User: My target is ribonuclease P protein component 2 from Halobacteria: MKHLPKHLQPRYRYLAVEFTLAHERSVTREEFQKACWVSARQLLGDTGSANCGLQVVKFTFNNEHGKAIVRVRRNTESKARAAIACIAKISDTPAFIFIRGTSGTVRSCEEKYLHGPSL
The starting nanobody, numbered sequentially rather than by an antibody scheme, is: QVQLQESGGGLVQAGGSLRLSCAASGSDVSNYRMGWYRQAPGKQREFVAISLLGRTKYAGSVKGRFTISRDNAKNTVYLQMNSLEPEDTAVYYCNVLRGYTSYWGQGTQVTVSA

Backbone model:
């Protein structure tokens, strides 16, 4: 099996996230990103959350339903998945969060996990 | 499209129990969020309970007293309401969120007398 040199390995992983809110409310990308950061800090501490480099890079929201792609540093994927899965509320609104999958590129993440039927 | 039919509402004394049912037709709703909402006279419609893919969430005012459940084979969601209080008096609505579209039933009246 071919092993890539360290400088050729992808620096990031991309998480496909889908969520629904308990009731009607508008959610911005910034509110969702804050929910991710708050959960990461609570679960992993200040150092652990910073090491994830968690950033929302794509975001769509309509009518209680949202889709996002979250970029995290390689080797933090498992911790970041746990932090996102633990989100119980977005801006005080109860929410269900689902991680649909992960990939090495934004395009692959969209094609594999977010172009199909919504939950 | 999805059509929703609620049943099981009625008049009950405080401390009593009721079970609401909501049957969905027109589409299989197993993979979509279903839930119960209520609207009391003079108030905005409020979240009561939701269920999606084996997970549930409840409004704080009903937690521990109400239980949402699903029977995907019957395409149906239930709300078991125990220890009812006069403040639970409202029209209860069933809801399905399919992608970006909400589908609502016509509602069923629950009245809890002192």
How does it sit?

Reply: Its CDR2 covers target F96 and F98, on a strand, while framework Y37 and F47 meet target loop residue A22. Binder R33 reaches target L21, E64 and F96, and CDR3 lies along target N62 to H65 and the terminal L119. These structures and all binding outcomes are computed predictions, not measurements. Each variant edits the parent sequence, meaning the best binder so far.

User: Binder K57 hydrogen-bonds to the target's A88 backbone and lies against P94, A95 and F96. What's the verdict on K57->F?

Reply: Unfavourable, with much weaker predicted binding. No reliable pose emerges, but a rigid ring probably cannot replace lysine's flexible reach and hydrogen-bonding tip.

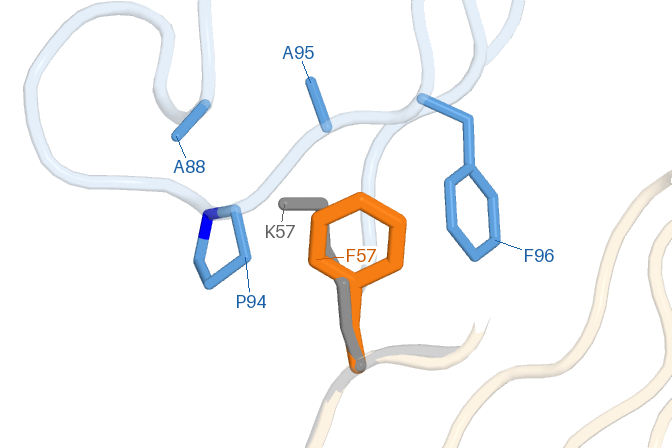
K57->F overlaid on the parent pose near target A88, P94, A95 and F96, with the old side chain gray, the new orange and the target blue. The close-ups each come from a single predicted structure, whose polar contacts are dashed; a bond that most other predictions lack is treated as absent in the text.

User: Is K57->L, at that same site, going to bind the target worse?

Reply: Yes, it is predicted to. Leucine still touches target P94, A95 and F96 but loses the backbone bond, suggesting that nonpolar contact alone is not enough.

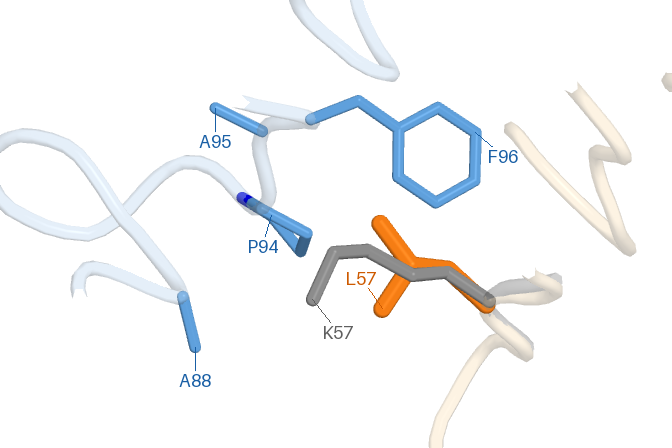
K57->L beside target A88, P94, A95 and F96.

User: Binder T56 grazes target F96, and binder L97 touches target T20 and E64. What do T56->G and L97->P do to the strength of the complex?

Reply: They weaken it greatly in the prediction, leaving the pose uncertain. Glycine loosens a backbone and proline constrains it, so either could disturb the binder's shape.

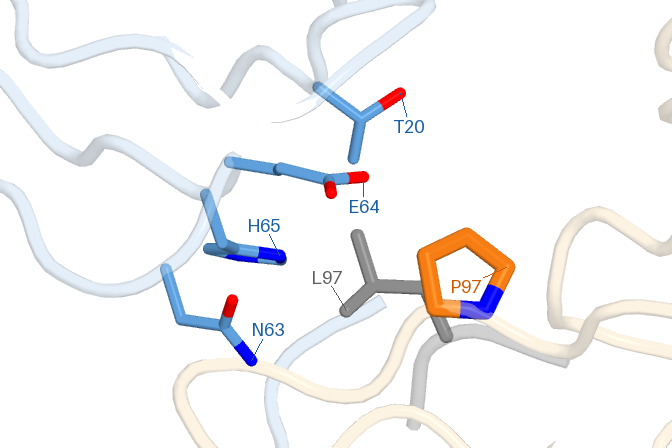
L97->P overlaid on the parent pose near target T20 and E64.

User: Binder Y100 rests against target N62 and H65, and its backbone bonds to N63. Is Y100->S a stronger binder, a weaker binder, or no change?

Reply: A stronger binder, as modelled, and it becomes the parent sequence. Serine keeps the target N62 contact and N63 bond, and adds a hydrogen bond to the N62 backbone. A small polar group seems to suit this spot better than a ring.

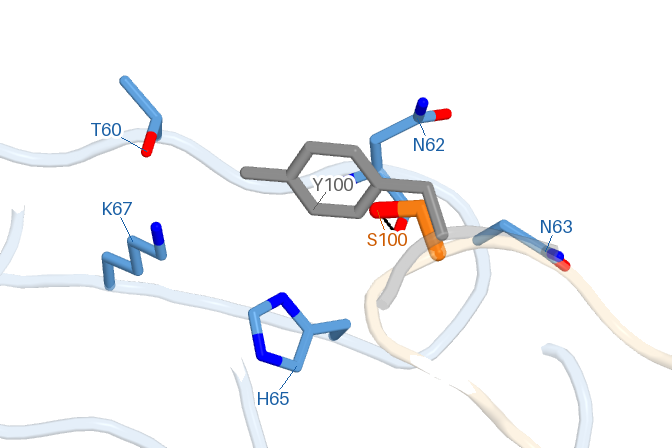
Y100->S beside target N62, N63 and H65.

User: Binder N31 brushes target L119, and binder S100 holds target N62 and N63. Should I expect N31->I with S100->F to leave binding intact, or change it?

Reply: Expect a large change for the worse. There is no dependable pose. Losing serine's hydroxyl may matter, though N31->I could also contribute.

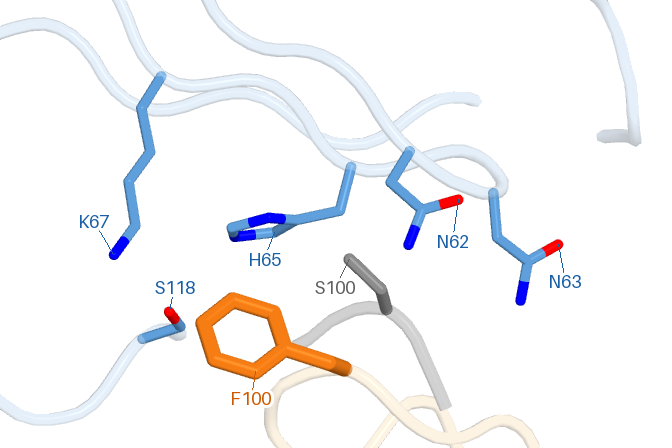
S100->F overlaid on the parent pose near target N62, N63 and H65.

User: Binder L97 now contacts target T20. What's the verdict on L97->R?

Reply: Favourable: predicted binding improves, and the edit is carried forward. Arginine bonds to the target's N63 backbone and forms a salt bridge with E64, so its length and charge probably suit this loop. Binder R33 trades its own bridge to target E64 for a hydrogen bond to T20, and binder K57 gains one to the target's A95 backbone.

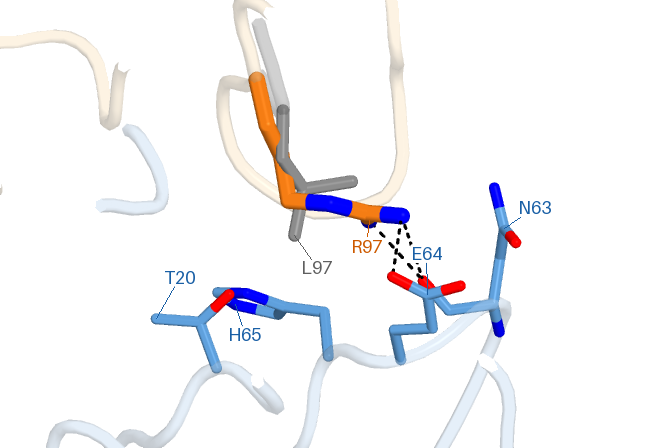
L97->R beside target T20, N63 and E64.

User: Binder Y32 has no lasting target contact, while binder L52 sits against target F96 and F98. Will Y32->N with L52->F bind worse?

Reply: Yes, far worse by prediction. The pose is too uncertain to explain why, and this pair cannot separate the edits.

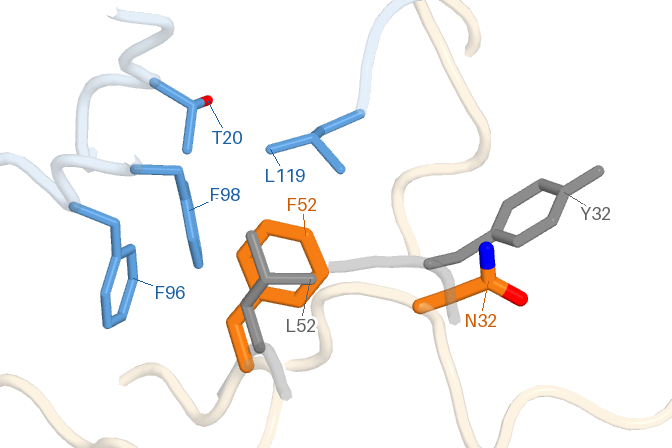
L52->F and Y32->N with target T20, F96, F98 and L119.

User: Binder K57 now bonds to the backbone of target A88 and A95. What does K57->F, paired with L52->F over target F96 and F98, do to the complex?

Reply: It is predicted to weaken it sharply. Binder F52 touches target F98 and L119 but leaves F96, the only contact binder F57 keeps. Binder R55 also loses target F96, and binder S100 no longer rests against target N62. The missing lysine bonds are a plausible cause.

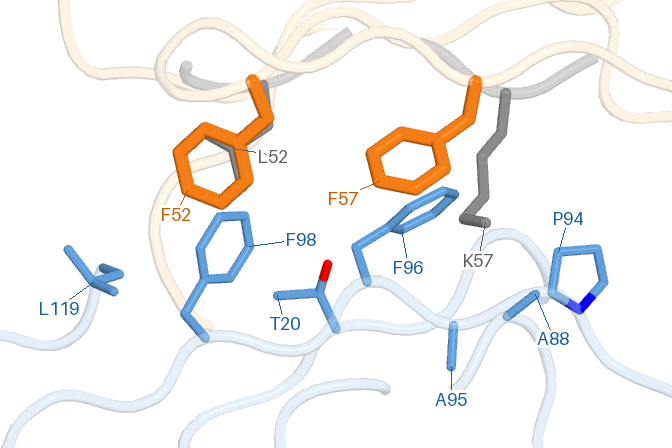
L52->F and K57->F with target A95, F96, F98 and L119.

User: Take Y32->N with K57->F, replacing the uninvolved tyrosine and the backbone-bonding lysine. Stronger binder, weaker binder, or no change?

Reply: A weaker binder in the model. The pose shifts: binder N32 bonds to target E64, and binder F57 meets target F96 and F98. Other contacts form, but binder R33, F47 and I50 lose target F96, H23 and A22 respectively, apparently a poor trade.

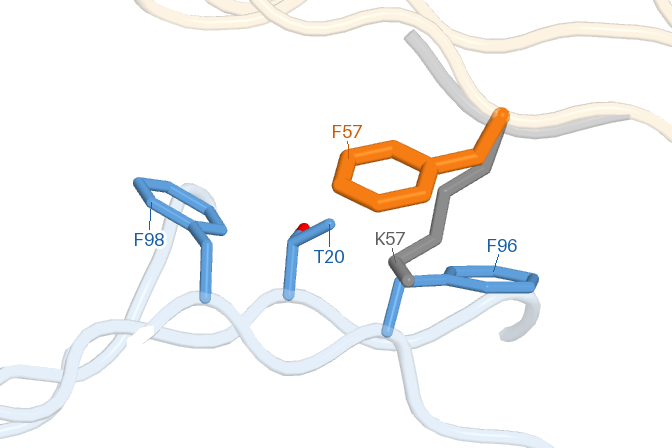
K57->F near target T20, F96 and F98, with the old binder overlaid on the new pose.

User: Binder T56 skims target F96, and binder R97 holds target N63 and E64. Should T56->V with R97->N leave binding intact?

Reply: No, expect it to become much worse. Binder V56 still skims target F96, while binder N97 bonds to target H65 instead. Contacts elsewhere with target F96, H23 and N62 disappear. Short, neutral asparagine cannot form the salt bridge, which probably contributes.

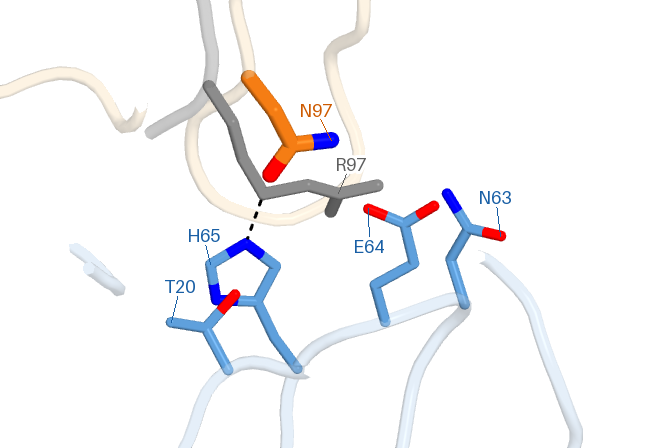
R97->N beside target N63, E64 and H65.

User: What's the verdict on K57->F alone in this parent sequence, where lysine bonds to target A88 and A95?

Reply: Unfavourable, with weaker predicted binding. The ring meets target F96 and F98, but binder R33, F47 and I50 again lose contacts. Lysine's backbone bonds may help align the whole interface.

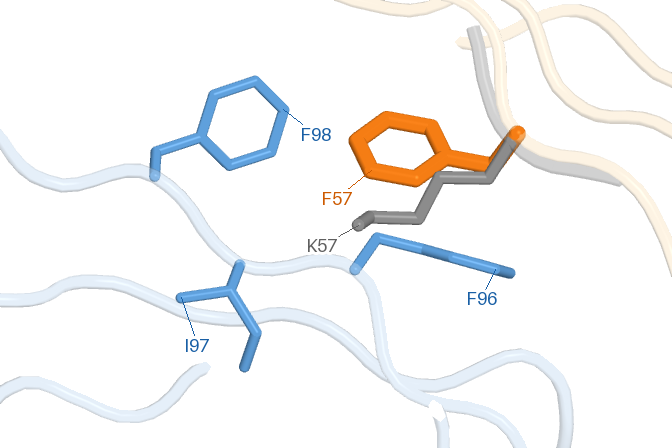
K57->F near target F96, I97 and F98, with the old binder overlaid on the new pose.

User: Binder R33 bonds to target T20 and the L21 backbone and touches F96, while binder R97 pairs with target E64. What do R33->Q and R97->M do to the complex?

Reply: They weaken it severely, as computed, and no trustworthy pose results. Removing both positive charges plausibly leaves target E64 without a partner.

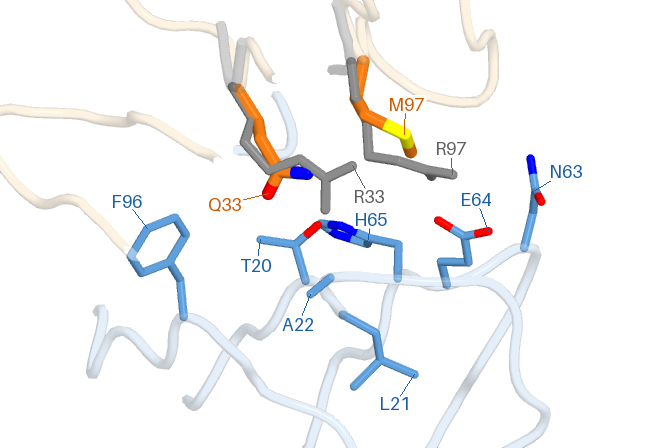
R33->Q and R97->M overlaid on the parent pose near target T20, L21, E64 and F96.

User: Binder Y32 lacks a stable target contact. Sort Y32->N alone: stronger, weaker, or no change?

Reply: Much weaker, by prediction. Asparagine only brushes target L119, and the contacts don't explain the loss. Tyrosine might support CDR1's shape, although the penalty is milder in the shifted pose with K57->F.

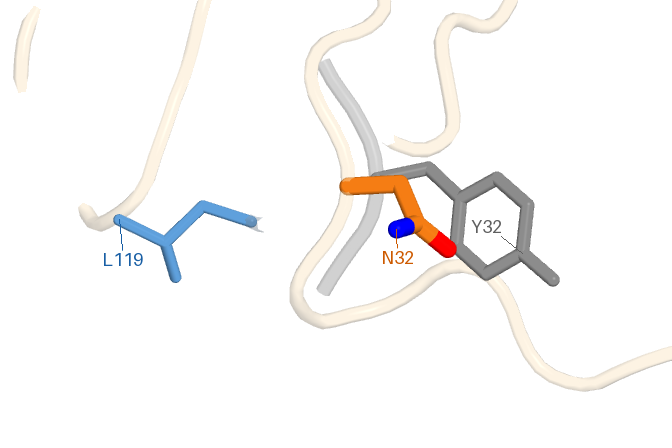
Y32->N beside target L119.

User: Binder L53 touches target F98, and binder R33 engages target T20, L21 and F96. Should I expect R33->Q with L53->F to change binding?

Reply: Yes, expect a steep decline. Binder Q33 keeps target T20 and F96 but loses the L21 bond, and binder R97 switches from the target's N63 backbone to L21. Binder F53 adds target L119, and binder R45 pairs with target E24. The rearranged bonds may outweigh those gains, but neither edit is isolated.

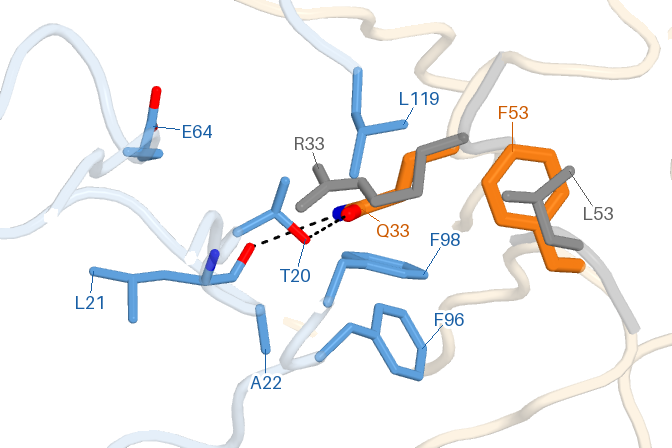
R33->Q and L53->F with target T20, L21, F96, F98 and L119.

User: Binder R55 lies across target F96 and F98 and bonds to the I97 backbone between them, while binder R97 holds target N63 and E64. What's the verdict on R55->V with R97->T?

Reply: Very unfavourable for predicted binding, with no settled pose. These short, branched side chains probably cannot reach the arginines' partners.

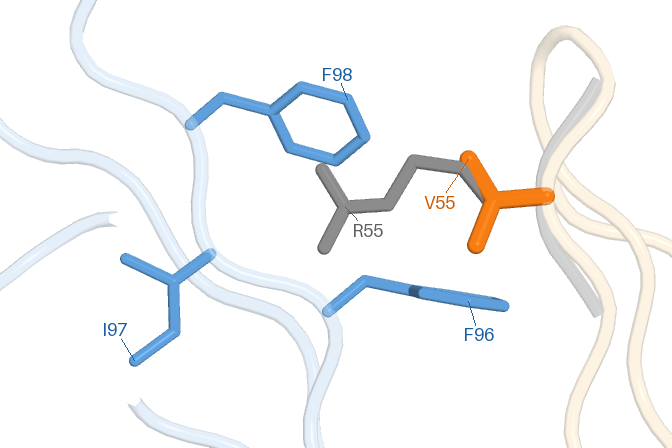
R55->V overlaid on the parent pose near target F96, I97 and F98.

User: Binder K57 bonds to target A88 and A95, and binder R97 to target N63 and E64. Will K57->A with R97->L bind worse?

Reply: Yes, far worse as modelled. Alanine touches target F96 and leucine target E64, while binder R33 leaves target F96 and bridges to E64 again. Losing polar anchors at both sites is the likely cost.

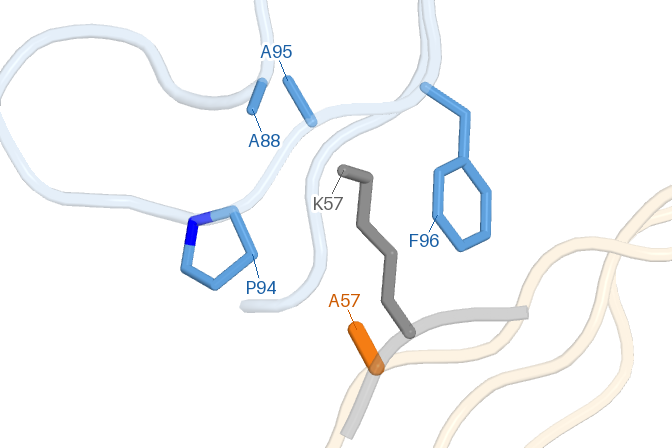
K57->A beside target A88, P94, A95 and F96.

User: Binder G99 shares a backbone-to-backbone hydrogen bond with target L119. What does G99->S do to the complex?

Reply: It weakens it in the prediction. That bond survives, but binder R33 exchanges target F96 for E64, and binder R97 settles against target N63. Even a small side chain may nudge its neighbours here.

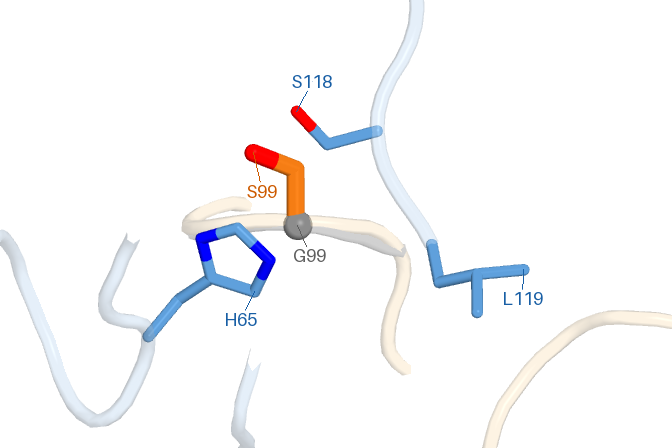
G99->S beside target H65, S118 and L119.

User: Binder R98 bonds to the target's S118 backbone. Is R98->K stronger, weaker, or no change?

Reply: Predicted weaker. Lysine loses that bond and only grazes target L119. Since the charge is unchanged, arginine's reach or hydrogen-bonding geometry probably matters.

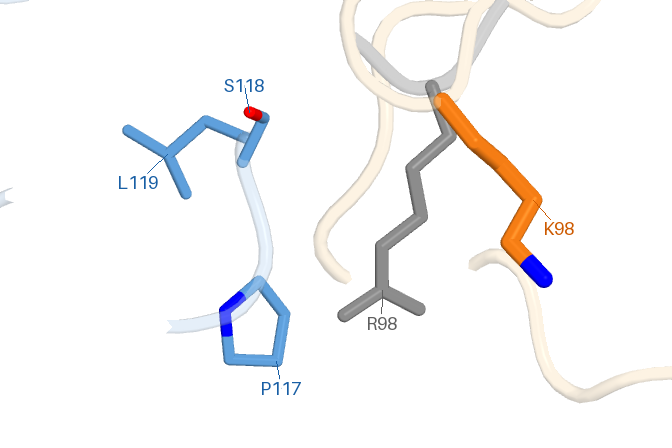
R98->K beside target P117, S118 and L119.

User: Binder L52 contacts target F96 and F98, and binder T56 skims target F96. Should I expect L52->F with T56->I to leave binding intact, or change it?

Reply: Expect a change for the better, and both edits join the parent sequence. Binder F52 spans target T20, F96, F98 and L119, while binder I56 stays marginal. Binder K57 loses its bond to target A88, and binder R97 loses packing against target E64 but keeps the salt bridge. The larger ring may fill this mostly nonpolar patch, though neither edit is tested alone. The earlier L52->F variants carry Y32->N or K57->F, each unfavourable by itself.

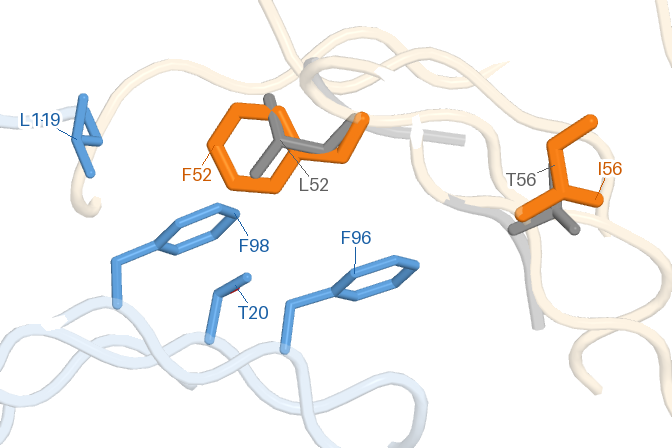
L52->F and T56->I with target T20, F96, F98 and L119.

User: Which design is best overall?

Reply: The one carrying L52->F, T56->I, L97->R and Y100->S. It has a confidently modelled interface and is predicted to bind far better than the start: QVQLQESGGGLVQAGGSLRLSCAASGSDVSNYRMGWYRQAPGKQREFVAISFLGRIKYAGSVKGRFTISRDNAKNTVYLQMNSLEPEDTAVYYCNVRRGSTSYWGQGTQVTVSA

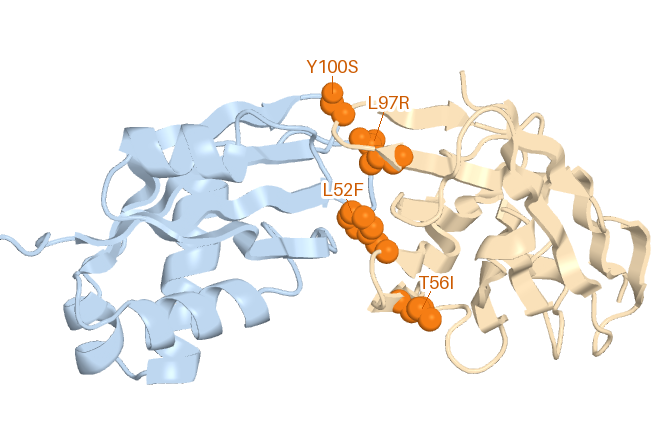
The final complex, with the target pale blue, the binder pale orange and side chains that differ from the start as orange spheres.

User: What does this target want from a binder?

Reply: The predictions favour covering target F96 and F98 with nonpolar binder residues I50, F52 and L53, while the binder's aromatic Y37 and F47 meet target A22. Around that core they favour long, positive side chains that bond to backbone: binder R33 to target L21, binder R55 to target I97, binder K57 to target A95, and binder R97 to target N63, with a salt bridge to E64.

Elsewhere in the binder, they prefer arginine at 98, glycine at 99 and a small polar serine at 100. They disfavour nonpolar replacements for K57, neutral ones for R97, and exchanging Y32 for asparagine, even though that tyrosine makes no steady contact with the target.